The target was a DUF1697 domain-containing protein.

Target sequence: MTRYVALLRAVNIGGGSSMVMTELKEVFVSCGFDGVATYIQSGNVVFGCPETDEVAILAEIDRGIKQRWGRDVPVLLRSLAELDAMIAANPYLDVQTDHTKLLVTMLSSDPGADKQAALAAPPGETGTLTLLGRDVFVHVPDGYGRSKLSNAFVEKKTGVVGTTRNWRSVLKLRDMAAA

Starting minibinder sequence: MSEEEILEALQAIRQPLLVRLGEARAELRAARLAGKPTGSLKKEIRNLRQMLRVIRRMIREQRERIRRSQQ

The predicted pose of the binder on its target:
């Protein structure tokens, strides 16, 4: 039994219109997943599954979401082991204790060494970012709202679909997965 | 080199250090879990942190130099 977190891209459930978290939980239960729990209104779902093939897991989730809402919603997947490795790897933890200034853009695939080497903040940006595997660690000393290091920026530079969460959410999701 | 080119060069030096720091931190965790020796990884992480502290200071100073030249 492997524990996972699914992260839906750009879902606004708090606006109350198309995707209610209790319904999202029901979709994941209908996929046959164990111990399903949602976290906040941003489309974060923790669950257990004996399957280890990420493609197969995402196909079931995509089918369930499309059945319920008729939408293609990009979904990112991380196992508990991947979350632990991500948390251990974050190079900005040595220089930033205010977690509101740390984010991760999680990518659907590894964009490769050329993209890792080329990834840089645009001129005038005080924030920095670092790609390791399929995770982009973002440090924004002046706050995320003023930064150019958005989800869209990362997707454009890497050519890979991603979704962004603040560090506090990453830590909470990891703890929920480990429970 | 222009002041902007100097800043760009400093950032280019910083980036591989950030990458290696992240890799070394992940390797340290894996070594701890496996009960393997960690001394060389800990030393490397300390060295990377020291180099990054220096480079980060140089970048801040270079940004300030550019900001003053635009007043």
């Amino acid at each position: 039994m492997t524990r996972y977190v699914a992260l839906l891209r750009a879902v606004n459930i708090g606006g109350g219109s198309s995707m209610v978290m209790t319904e999202l939980k029901e979709v994941f239960v209908s996929c046959g997943f164990d111990g399903v729990a949602t976290y906040i209104q941003s489309g974060n779902v923790v669950f257990g599954c004996p399957e280890t093939d990420e493609v197969a897991i995402l196909a079931e989730i995509d089918r369930g979401i499309k059945q319920r809402w008729g939408r293609d919603v990009p979904v990112l997947l991380r196992s508990l082991a991947e979350l632990d490795a991500m948390i251990a790897a974050n190079p900005y933890l040595d220089v930033q204790t205010d977690h509101t200034k740390l984010l991760v853009t999680m990518l659907s695939s590894d964009p490769g060494a050329d993209k890792q080497a080329a990834l840089a903040a645009p001129p005038g940006e005080t924030g920095t970012l670092t790609l390791l595997g399929r995770d982009v660690f973002v440090h924004v000393p002046d706050g995320y709202g003023r930064s150019k290091l958005s989800n869209a920026f990362v997707e454009k530079k890497t050519g890979v679909v991603g979704t962004t969460r603040n560090w506090r959410s990453v830590l909470k999701l990891r703890d929920m997965a480990a429970a | 080199m222009s002041e902007e080119e100097i800043l760009e060069a400093l950032q280019a030096i910083r980036q591989p250090l950030l990458v290696r720091l992240g890799e070394a931190r992940a390797e340290l965790r894996a070594a701890r879990l496996a009960g393997k020796p960690t001394g060389s990884l800990k030393k490397e992480i300390r060295n990377l942190r020291q180099m990054l502290r220096v480079i980060r200071r140089m970048i801040r100073e270079q940004r300030e130099r550019i900001r003053r030249s635009q007043q």

None of these binders was made or tested, so every structure and outcome below is a computed prediction.

## Step 1: V19Q and R29Y

On the binder's first helix, V19 rested against target Q116 and L132, while R29 lay against target A88 and formed a salt bridge with D84. The double mutant was predicted to bind better than the starting design and became the running best. Q19 hydrogen-bonded to the backbone of target Q116 and touched T130, and Y29 covered target D84, A85 and A88. A flat ring may suit that alanine-rich helix, though neither mutation was tried alone.

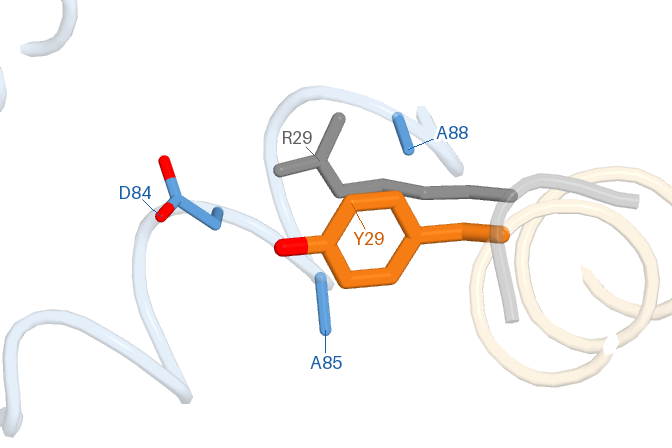
R29Y, with the old side chain gray, the new one orange, and target D84, A85 and A88 blue. The close-ups each come from a single predicted structure, whose polar contacts are dashed; the text counts only contacts that most of the models share.

## Step 2: E8N and R49T

Binder E8 had no lasting target contact, whereas R49, on the second helix, formed a salt bridge with target D94. With both mutations, the modelled binder bound far less readily, and they were dropped. No reliable placement on the target emerged. Loss of the charge pair was the likelier cause, although E8N may have contributed.

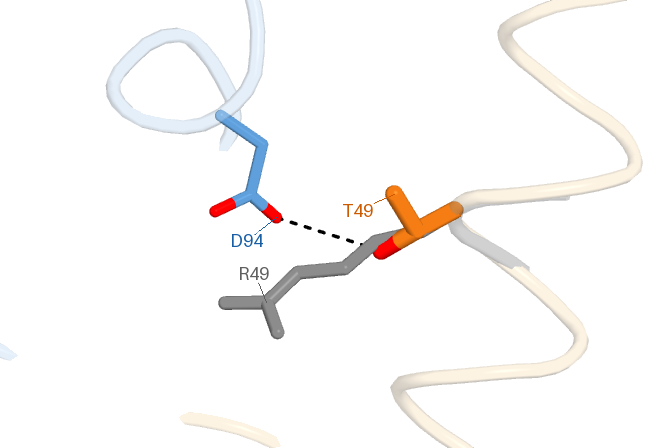
R49T beside target D94.

## Step 3: Q19I, L21H and E23Q

Binder Q19 hydrogen-bonded to the backbone of target Q116, L21 sat against target P91, and E23 grazed target Q116 and L132. The predicted consequence was stronger binding, and all three mutations were carried forward. I19 leaned on Q116 without the hydrogen bond, while H21 and Q23 kept their predecessors' neighbours. Elsewhere, binder Q15 gained a hydrogen bond to the backbone of target L119, and binder R25 settled against target N90. The helix may have seated better as a whole.

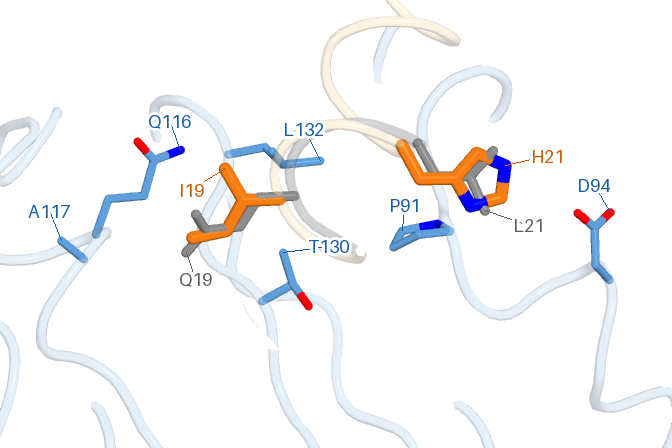
Q19I and L21H with target P91, Q116, T130 and L132.

## Step 4: R14E, L18F and R25I

Binder R14 brushed target T128, and L18 rested on target Y92. Binder R25 hydrogen-bonded to the target backbone at A88 and N90 and paired with D94. These mutations were predicted to weaken binding greatly and were discarded. The variant had no dependable binding mode. Isoleucine can make none of arginine's polar bonds, which made R25I a plausible cause among the three.

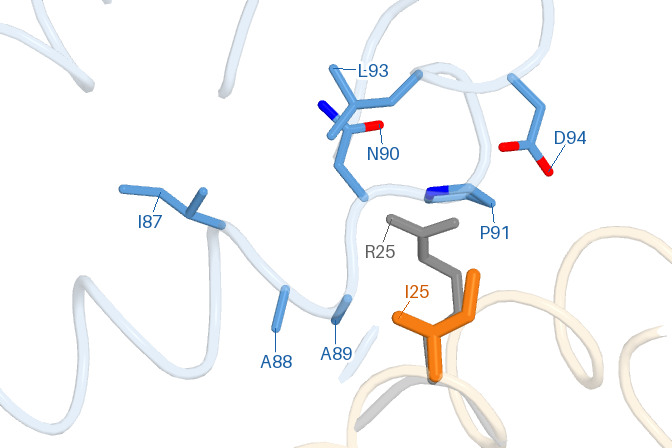
R25I overlaid on the earlier pose, with target A88, N90 and D94.

## Step 5: G22Y

Binder G22 lay in light contact with target A89, P91 and L132. The substitution sharply reduced predicted affinity and was not kept. Its contacts could not be assigned with confidence. Glycine, lacking a side chain, allows a close approach, and there was probably no room for a ring.

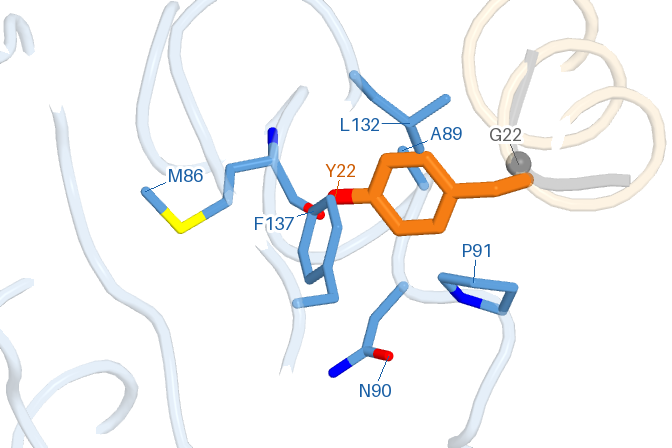
G22Y overlaid on the earlier pose, with target A89, P91 and L132.

## Step 6: R56L

R56, on the binder's second helix, leaned on target V95. Predicted binding was about equal to that of the running best, which kept R56. L56 only grazed V95, but binder R49 and L52 now met it. Binder H21 gained a hydrogen bond to the backbone of target P91, while R25 fitted less closely against target N90. These shifts may have cancelled out.

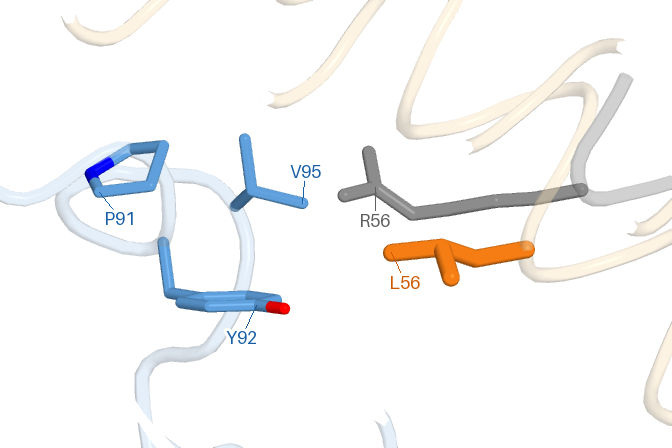
R56L with target P91, Y92 and V95.

## Step 7: Q15M

Binder Q15 hydrogen-bonded to the target backbone at L119 and L129. With methionine there, the binder was expected to bind far less readily, so Q15 stayed. No trustworthy complex was obtained. Methionine is similar in size but has no amide, suggesting that this site needed a hydrogen-bonding group.

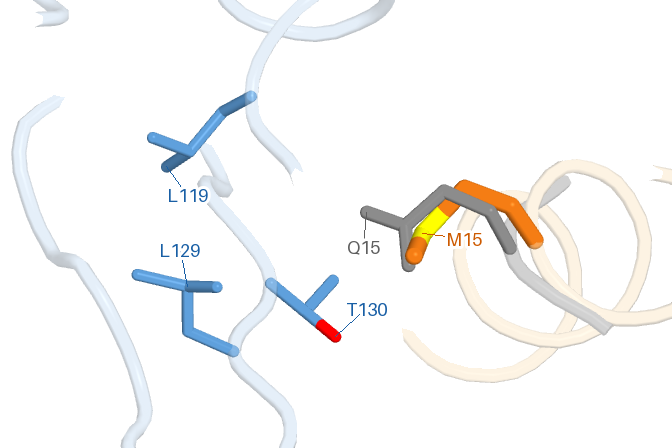
Q15M overlaid on the earlier pose, with target L119, L129 and T130.

## Step 8: L18M, Y29D and R49K

Binder L18 touched target Y92, Y29 covered target D84, A85 and A88, and R49 paired with target D94. The computed result was much weaker binding, and the running best stood. The new contacts were uncertain. D29 might have been repelled by target D84, and lysine might not have reproduced arginine's geometry, but the effects could not be separated.

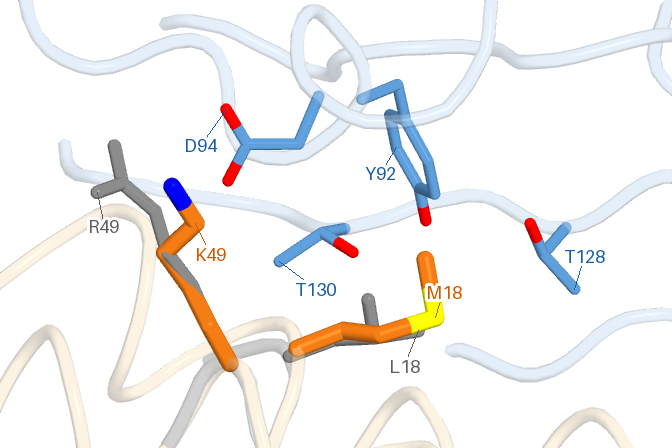
L18M and R49K overlaid on the earlier pose, with target Y92 and D94.

## Step 9: L18F, R49Q and R63I

Binder L18, R49 and R63 met target Y92, D94 and T126, respectively. Together the mutations were predicted to weaken binding severely, and none was retained. The binder could not be placed reliably. Neutral glutamine cannot form a salt bridge with D94, though crowding by F18 or the loss of R63 could also have mattered.

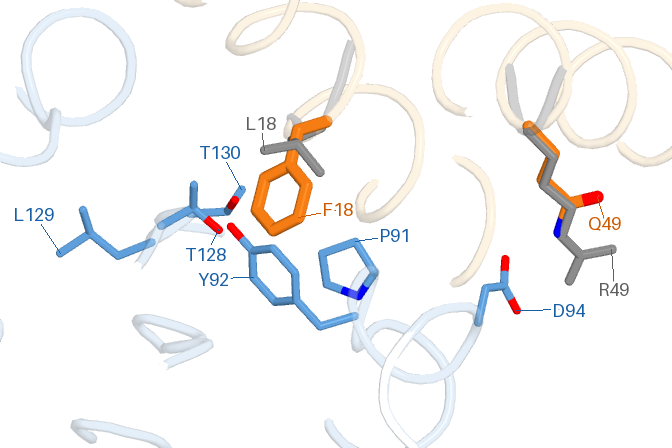
L18F and R49Q overlaid on the earlier pose, with target Y92 and D94.

## Step 10: Q15N

This mutation shortened the binder side chain that reached the backbone of target L119 and L129. It enhanced predicted affinity, giving a new running best. N15 hydrogen-bonded to the backbone of target A117 instead. Set beside Q15M, this suggested that the amide mattered, although the contacts did not explain why the shorter one was preferred.

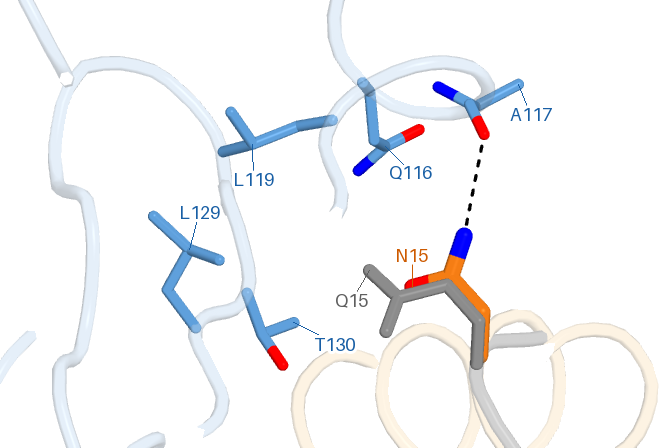
Q15N with target A117, L119 and L129.

## Step 11: I19F, G22M and R56K

Binder I19 rested on target Q116, G22 skimmed target A89, P91 and L132, and R56 met target V95. Predicted binding was far worse than that of the running best, and the variant was set aside. It adopted no convincing pose. As with G22Y, bulk at position 22 may have held the helix off the target, whatever the other mutations added.

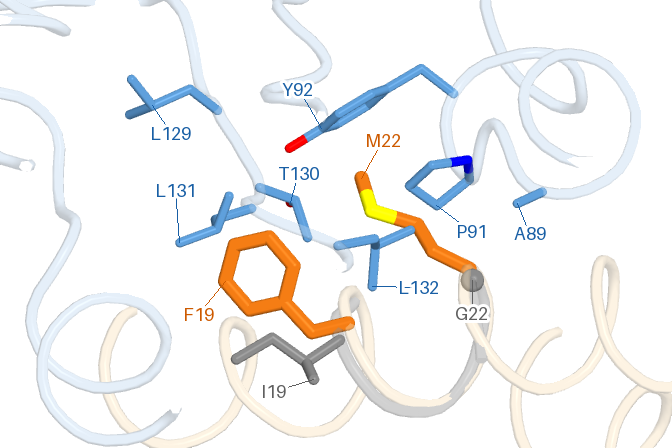
G22M and I19F overlaid on the earlier pose, with target A89, P91 and L132.

## Step 12: Q23S and R25T

Binder Q23 lightly touched target Q116 and L132, while R25 bonded to target A88, N90 and D94. The modelled mutant bound far less readily and was dropped. Its interface remained undefined. Short, uncharged threonine probably could not replace the arginine's network, a likelier explanation than the change at peripheral Q23.

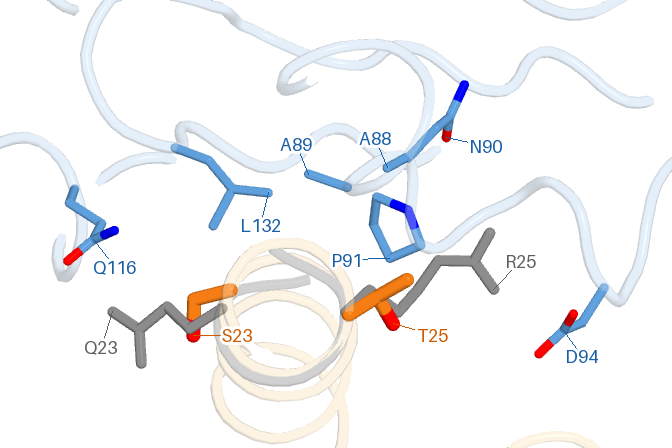
R25T and Q23S overlaid on the earlier pose, with target N90, D94 and Q116.

## Step 13: N15M, A26T and R49N

Binder N15 hydrogen-bonded to the backbone of target A117, A26 brushed target A89, and R49 paired with target D94. The predicted consequence was greatly weakened binding, leaving the running best unchanged. No reliable structure showed the new contacts. Methionine at 15 had already fared badly alone, and losing the salt bridge may have compounded that.

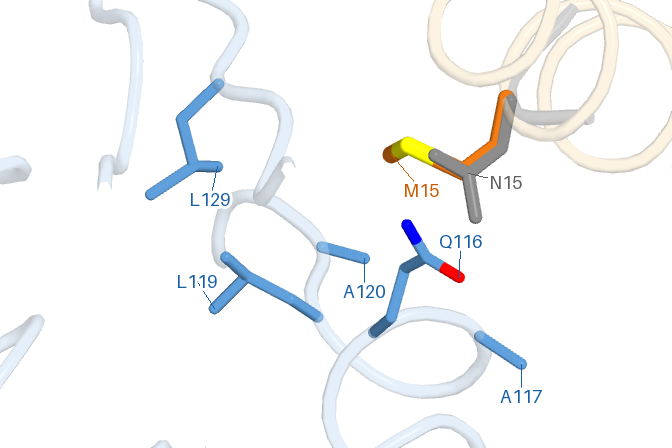
N15M overlaid on the earlier pose, with target A117 and L119.

## Step 14: I19V

Binder I19, which lay against target Q116, was returned to the original valine. This was predicted to leave binding about unchanged, and I19 was kept. V19 touched target Q116 and T130, and binder R14 drew closer to target T128. Either branched hydrophobic residue seemed to fit.

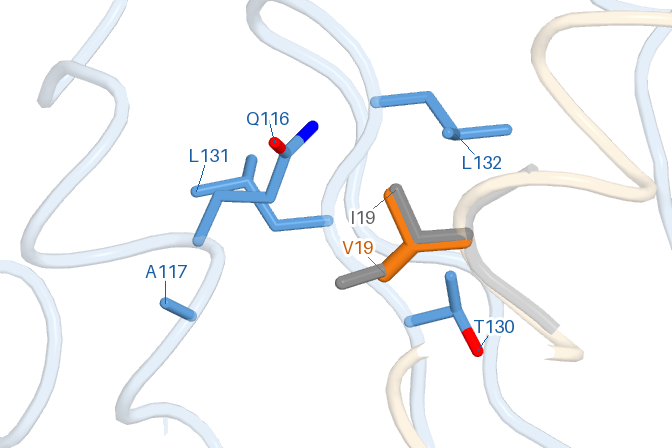
I19V with target Q116, T130 and L132.

## Step 15: R25W

Binder R25 linked the backbone of target A88 and N90 with the carboxylate of D94, while lying against A89. The substitution greatly reduced predicted affinity and was rejected. No credible arrangement of the complex was found. This step isolated position 25, and alongside the isoleucine and threonine variants it suggested a need for arginine's charge, reach and hydrogen-bond donors.

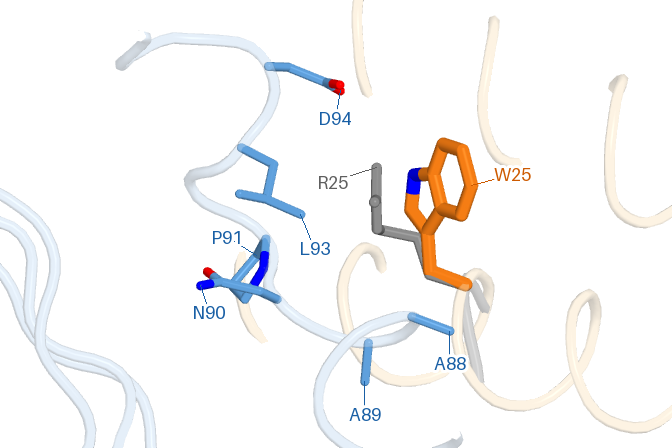
R25W overlaid on the earlier pose, with target A88, N90 and D94.

## Step 16: R14Y, I19F and G22F

Binder R14 grazed target T128, I19 met target Q116, and G22 sat near target A89, P91 and L132. Predicted binding fell far below that of the running best, and the mutations were discarded. The binder's position was uncertain. Crowding at 22 was again plausible, though the other rings were never tried alone.

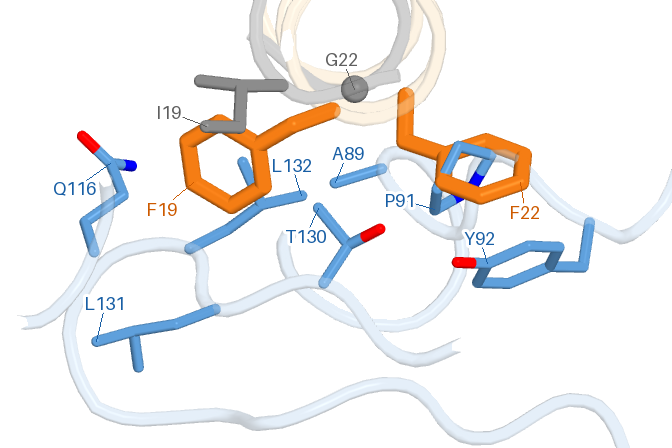
G22F and I19F overlaid on the earlier pose, with target A89, P91, Q116 and L132.

## The final design

The overall best came from step 10 and was predicted to bind far better than the starting design. It differed from the start by Q15N, V19I, L21H, E23Q and R29Y.

Final sequence: MSEEEILEALQAIRNPLLIRHGQARAELYAARLAGKPTGSLKKEIRNLRQMLRVIRRMIREQRERIRRSQQ

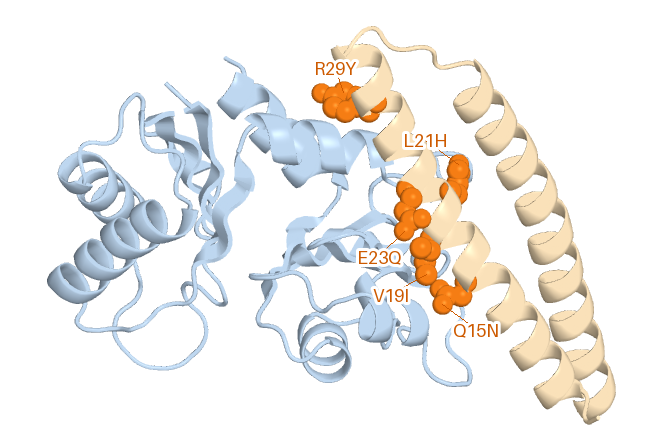
The final complex, with the target pale blue, the binder pale orange, and side chains that differ from the start as orange spheres.

## What the target wanted from a binder

The predictions favored a first helix with arginine at 25, bonding to the target's A88 and N90 backbone and to D94, and glycine at 22, where space appeared tight. At binder position 15 they favored an amide that could reach the target backbone, with asparagine ahead of glutamine. Isoleucine or valine served at 19, against target Q116.

The best design also set L18 on target Y92, H21 on target P91, and Y29 across target D84, A85 and A88, though none of these was varied alone. On the second helix, R49 supplied another salt bridge to target D94, and every variant lacking it fared much worse, always with other mutations present. Binder R63 reached target E125 and T126, with its own contribution unknown, and position 56 tolerated leucine.

The predictions argued against bulky residues at 22, methionine at 15, replacing R25 and, less certainly, replacing R49.